# A minibinder against a DUF4440 domain-containing protein

The binder covered a mixed surface of helices, strands and loops on its target, a DUF4440 domain-containing protein. Aromatic and aliphatic side chains lay there among lysines and glutamates, along with backbone groups available for hydrogen bonding.

Target sequence: MDNHFEQVRDIWVNAFFTGNYDILSHYEDEHFKVIYEKEGITEGSATRYEKIADAVKNGVWKPQKPNVQSEEYEFDINNTECKVTIELENDGTVIQELWVYTNEWKIVELRFCKTKHLHKLH

Starting minibinder, 75 residues: SEIERKFEEAKAEYKALMADEEVTEKEAEERLENLIERAKALYEMAEGELRKKIRIFIVLLLDARPFKKPPNANQ

Modelled complex:
Amino acid sequence: MDNHFEQVRDIWVNAFFTGNYDILSHYEDEHFKVIYEKEGITEGSATRYEKIADAVKNGVWKPQKPNVQSEEYEFDINNTECKVTIELENDGTVIQELWVYTNEWKIVELRFCKTKHLHKLH
Amino acid sequence: SEIERKFEEAKAEYKALMADEEVTEKEAEERLENLIERAKALYEMAEGELRKKIRIFIVLLLDARPFKKPPNANQ
């Protein structure tokens, strides 16, 4: 079985942490957005790549790798969508990725969730 | 302008923080949270292209912030 999705995601993760915005943009949808729920900020694609390019040029691109407690993959019936849910070890922060396959896997949304909503299940 | 001067100061402080090999993780977190709050305050006062640049800087700071539990305020 070809586990192509995990290979794509690994390339995308590495491109982000190394600031390789050309590779990063290849795996992100043209309408990709990053949502920081606690801060109420949404970052679009054009702003994201300009930010990374400038930060790399100035030597200040240093994103922090989180300590992951769990990583859960949820594929739809047709294997054309995947939701990745990442729970961080120390603060219960949840990160959600939504990936869509048309003729290749592309991420369409990255969301940093508020922990309060996940803590109160009942 | 005064807003531009403070923005350049905040950017310089961030660059110094990222280059500081001796800062502790706790110190770095505190200085980074201070920068985030200062950048937000500047964002509220700024207009036009400066406001857009400050917003981009805020997101850069958020990308650098470690994902840790809030301080003991919830206990």

All structures and binding changes described here were computed, and none was measured in the lab.

In the starting design, the binder's third helix ran past target Y36, E39, E43, K51 and W61 and reached target F112, while its first helix met the target loop at V60 and K62. Each design made one substitution in the best sequence up to that point, called the parent.

## The first helix and the target loop

Y14N, in the binder's first helix, was predicted to be highly advantageous. The tyrosine had rested against target V60 and hydrogen-bonded to its backbone, whereas the asparagine only grazed that residue. Binder V59 also lost contact with target Y36, and binder L60 with target K51. These losses do not explain the gain. The design became the parent.

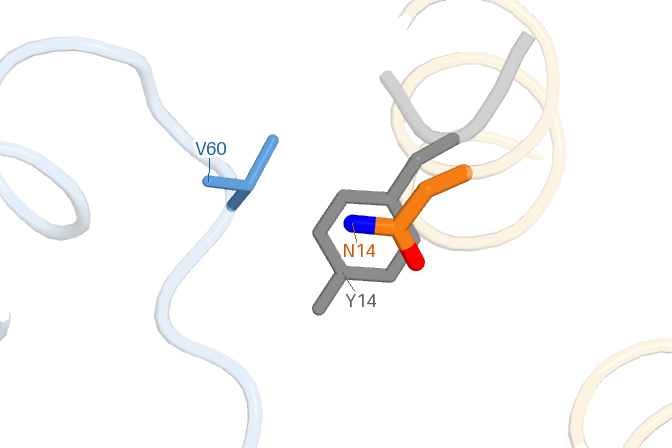
Y14N beside target V60, with the old side chain in gray, the new one in orange and the target in blue. These views use one predicted model apiece and draw its polar contacts as dashes; the description keeps to bonds found in a majority of the models.

## The middle of the third helix

With V59Q, the modelled interface deteriorated sharply. The binder's valine had lain against target E43 and K51, and the glutamine kept only E43. A longer, polar side chain may have fitted poorly where a compact one had met the lysine. The parent kept V59.

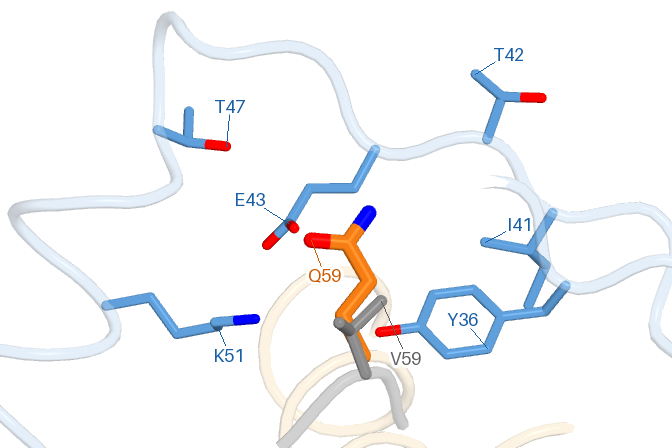
V59Q with target Y36, I41, T42, E43, T47 and K51.

L62F, about a turn further along the helix, made the modelled interaction much weaker. The leucine had nestled against target Y36 and E39, but the phenylalanine found no consistent partner and the binder shifted. Hydrogen bonds from binder R55 to the target T42 backbone and from binder D63 to target Y36 disappeared, as did the contact of binder V59 with target K51. This parent apparently could not accommodate the ring in its existing pose, and the substitution was dropped.

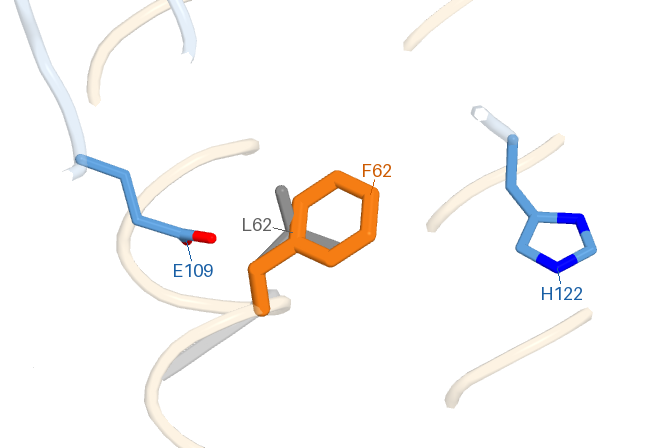
L62F with target E109 and H122, the parent superimposed on the new pose.

L62Y was predicted to be severely damaging as well. In place of the leucine's fit against target Y36 and E39, there was no reliable placement of the binder, so no new contacts could be read. Aromatic bulk may again have been hard for this parent to absorb. Leucine stayed.

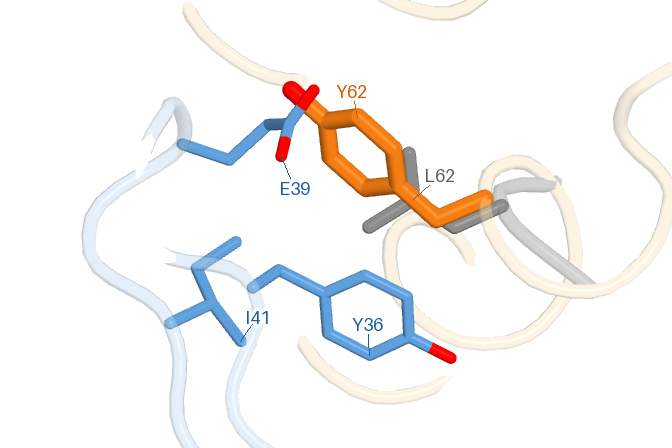
L62Y overlaid on the parent's pose, with target Y36, E39 and I41.

## The third helix and the loop beyond it

The modelled interface improved with K68Y, in the binder loop after the third helix. The lysine had only brushed target N67, and the tyrosine held no lasting contact of its own. Elsewhere, binder V59 regained target Y36, binder L60 regained target K51, and binder F67 reached target I95, although binder M18 lost its packing against target K62. The benefit therefore seems to have been indirect, perhaps through the seating of the helix. K68Y was carried forward with Y14N.

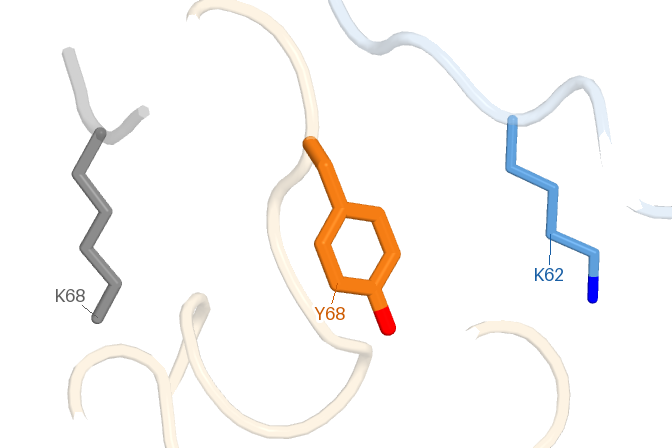
K68Y with target K62, the parent superimposed on the new pose.

Back in the helix, L62K left the modelled interaction far weaker. The leucine had still covered target Y36 and E39, whereas the lysine design could not be placed with confidence. A positive charge might look suited to target E39, but the outcome suggests that nonpolar cover for target Y36 mattered more. The parent was unchanged.

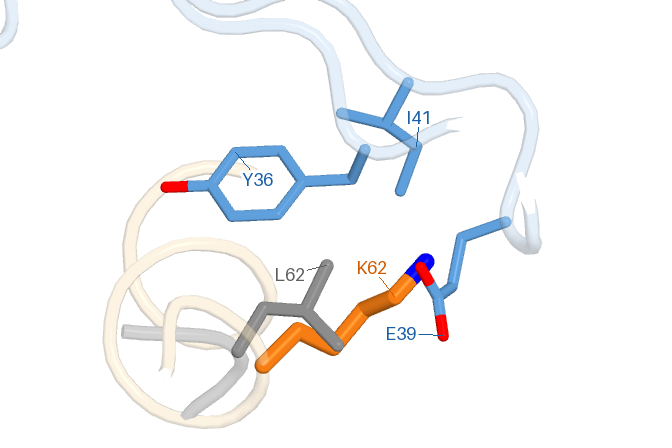
L62K overlaid on the parent's pose, with target Y36, E39 and I41.

P66L, near the end of the binder's third helix, was predicted to be advantageous. The proline had touched target F112, and the leucine spanned both F112 and Y36. Binder Y68 now leaned on target K62, and binder K69 formed a backbone hydrogen bond to target Q64. Binder D63 was no longer close to the like charge of target E43, though it also lost contact with target W61.

Leucine offers a nonpolar surface suited to aromatic rings and restores the backbone NH that proline lacks, so both packing and local geometry may have helped. This design became the parent.

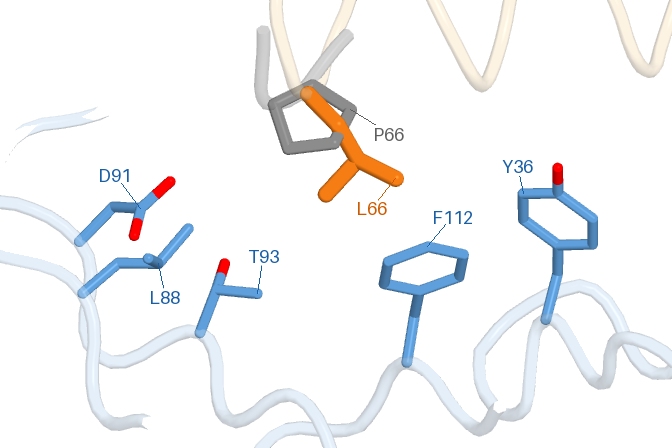
P66L among target Y36, L88, D91, T93 and F112.

At the neighboring helix position, R65F was predicted to be tolerated. The arginine had formed a salt bridge with target E39 while sitting near the positive charge of target K38, and the phenylalanine made no persistent contact. Binder K69 gained packing against target Q64, and binder F67 lost target I95. Removing an attraction together with a repulsion may have roughly balanced out. R65 was retained.

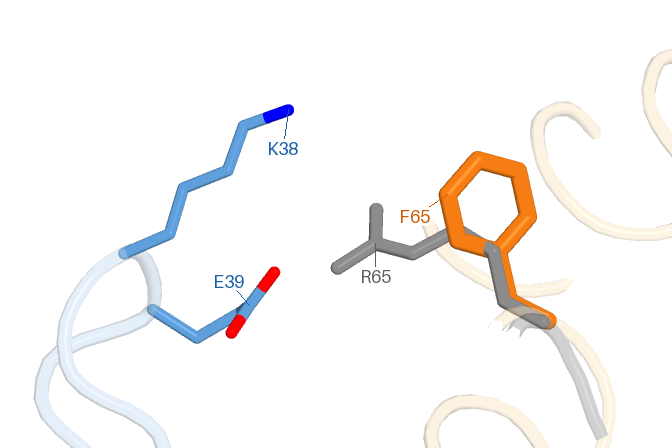
R65F with target K38 and E39.

L66V left the modelled interface about as good as the parent's. The shorter valine kept target F112 but no longer reached target Y36. This suggests that the earlier gain at binder position 66 did not depend on touching Y36, and may have owed more to replacing proline. The parent kept leucine.

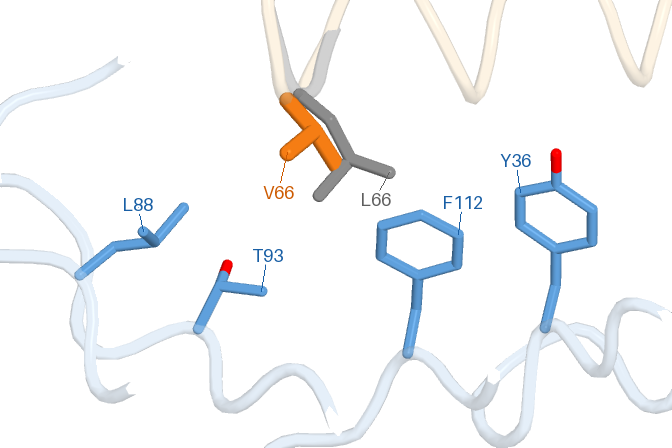
L66V with target Y36, L88, T93 and F112.

## The target loop and the Y36 patch

In the binder's first helix, M18L made little difference to the modelled interaction. The methionine had contacted target V60 and K62, with a backbone hydrogen bond to K62. Leucine kept only V60, while binder K15 gained a hydrogen bond to the backbone of target N58, which may have offset the loss. The substitution was not carried forward.

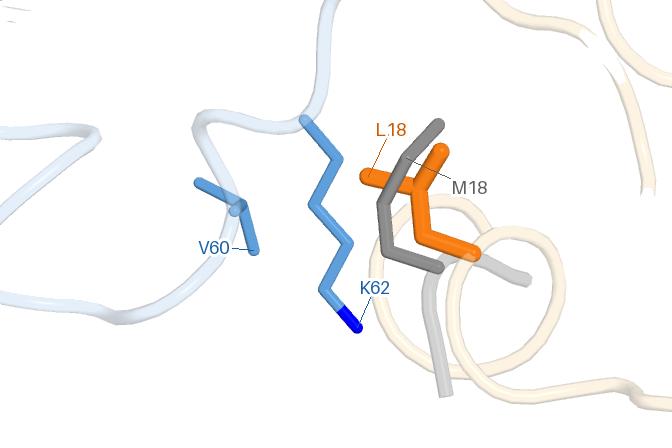
M18L beside target V60 and K62.

L62F, made again in a parent that now included K68Y and P66L, was predicted to be tolerated. The phenylalanine preserved the leucine's contacts with target Y36 and E39 and added I41, and binder D63 again touched target W61. The intervening substitutions may have steadied the pose enough to accept a ring, although neither was isolated as the cause. The wider contact brought no clear gain, so L62 remained.

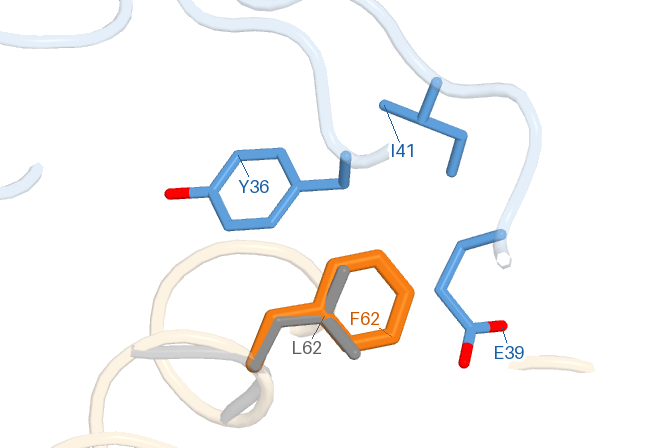
L62F with target Y36, E39 and I41.

The modelled interface deteriorated with M18E in the first helix. The glutamate touched target V60 but gave up the methionine's packing and backbone hydrogen bond with target K62, and it formed no salt bridge with that lysine. Leucine had lost the same contacts without penalty, so the cost may have come from placing a charge against nonpolar V60, or from the lack of a compensating hydrogen bond. The parent kept M18.

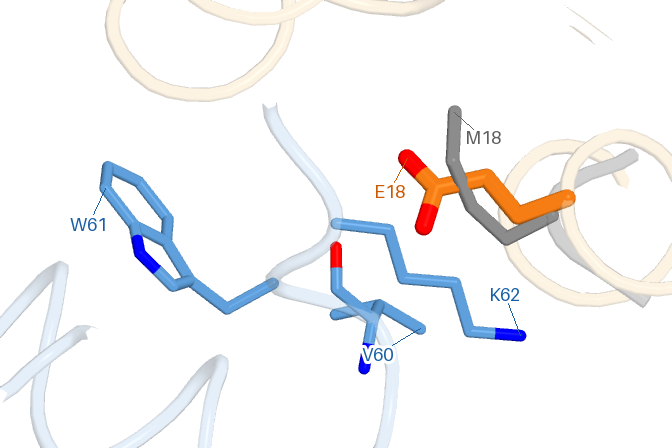
M18E with target V60, W61 and K62.

## The third helix along the target strands

With V59N, the modelled interaction held roughly steady. The valine had contacted target Y36, E43 and K51, while the asparagine touched only E43 and hydrogen-bonded to it. Binder R55 exchanged its hydrogen bond to the target T42 backbone for contact with target I41, and binder I56 lost target T47. The new bond or the shorter side chain may explain why asparagine fared better than glutamine, but the two were made in different parents. V59 was kept.

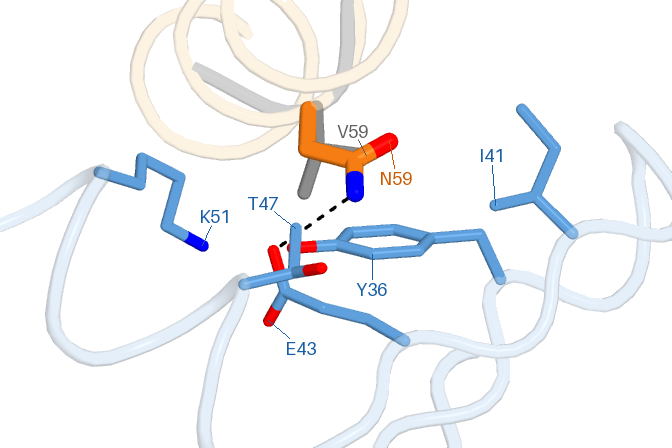
V59N among target Y36, I41, E43, T47 and K51.

L66I was predicted to be tolerated. Like valine, isoleucine stayed against target F112 and gave up the leucine's contact with target Y36. The exact shape of the aliphatic side chain seemed to matter little here, and the parent stood.

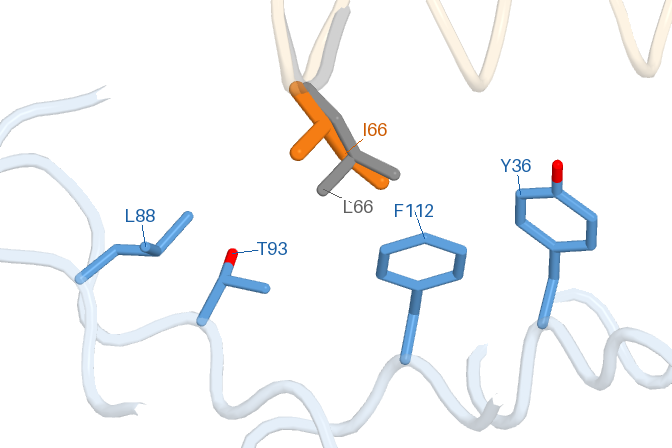
L66I with target Y36, L88, T93 and F112.

Earlier in the same helix, R55Q left the modelled interface neither clearly better nor worse. The arginine's hydrogen bond to the backbone of target T42 was lost, and the glutamine made only glancing contact with target I41. As with V59N, that bond appeared dispensable in this parent. The substitution was not adopted.

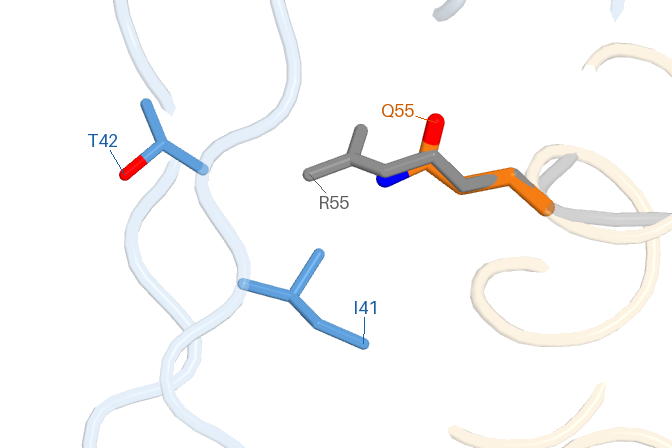
R55Q beside target I41 and T42.

## Around target K51 and the following loop

D63F, in the binder's third helix, was predicted to be highly damaging. The aspartate had made a hydrogen bond to target Y36 and a salt bridge with target K51. Phenylalanine could form neither, and instead lay against target F16, W61 and P63. The new nonpolar contacts apparently could not replace those polar pairings, though the ring's bulk may also have contributed. D63 stayed.

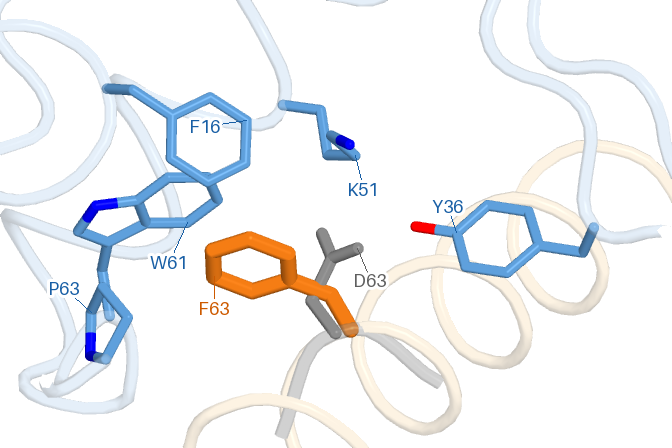
D63F among target F16, Y36, K51, W61 and P63.

K15N, in the binder's first helix, left the modelled interaction essentially unchanged. Lysine and asparagine both rested against target V60, which suggests that this contact needed neither a long side chain nor a positive charge. The parent kept K15.

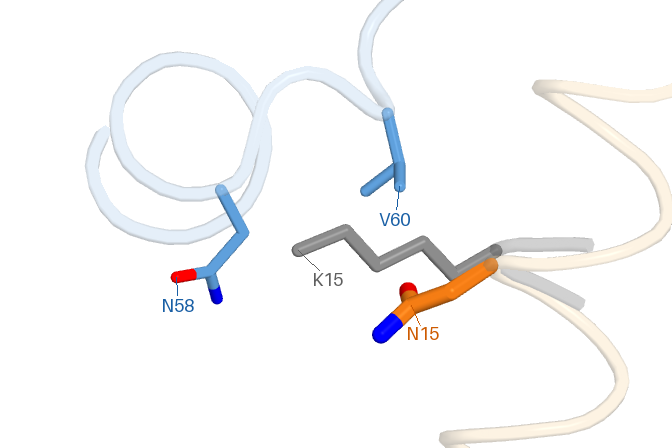
K15N with target N58 and V60.

## The interface as a whole

The best design combined Y14N, K68Y and P66L. Its modelled interface was far better than that of the starting design and was predicted with confidence.

Final sequence: SEIERKFEEAKAENKALMADEEVTEKEAEERLENLIERAKALYEMAEGELRKKIRIFIVLLLDARLFYKPPNANQ

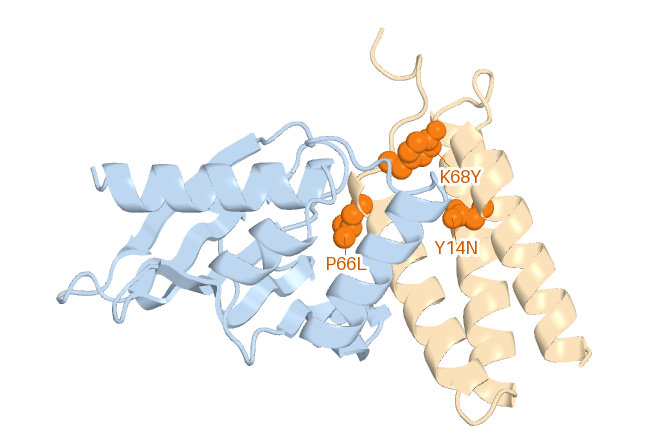
The final complex, with the target in pale blue, the binder in pale orange and the side chains that differ from the start as orange spheres.

The predictions favored an interface carried by the binder's third helix, with aspartate at position 63 pairing with target Y36 and K51, and leucine at 62 covering target Y36 and E39. At binder position 66, leucine, valine and isoleucine served about equally against target F112. Binder position 59 accepted a compact side chain, either valine or, in the final parent, asparagine.

Binder I56, L60 and F67 supplied further nonpolar contact but were never varied, so their importance is inferred from the structure alone. In the final model, F67 sat among target F16, F17, P63, P66, I95 and F112, with a hydrogen bond between its backbone and that of target Q64.

Outside that helix, the predictions favored methionine or leucine at binder position 18 against target V60. They also preferred asparagine to tyrosine at binder position 14 and tyrosine to lysine at 68, for reasons that direct contacts did not settle. Binder positions 15, 55 and 65 each tolerated the one replacement tried.

The binder residues to avoid, by these predictions, were phenylalanine at 63, lysine at 62, glutamate at 18 and proline at 66. Glutamine at 59 and aromatic rings at 62 also call for caution: all were predicted to be very damaging in an early parent, and phenylalanine at 62 was tolerated only once Y68 and L66 were in place.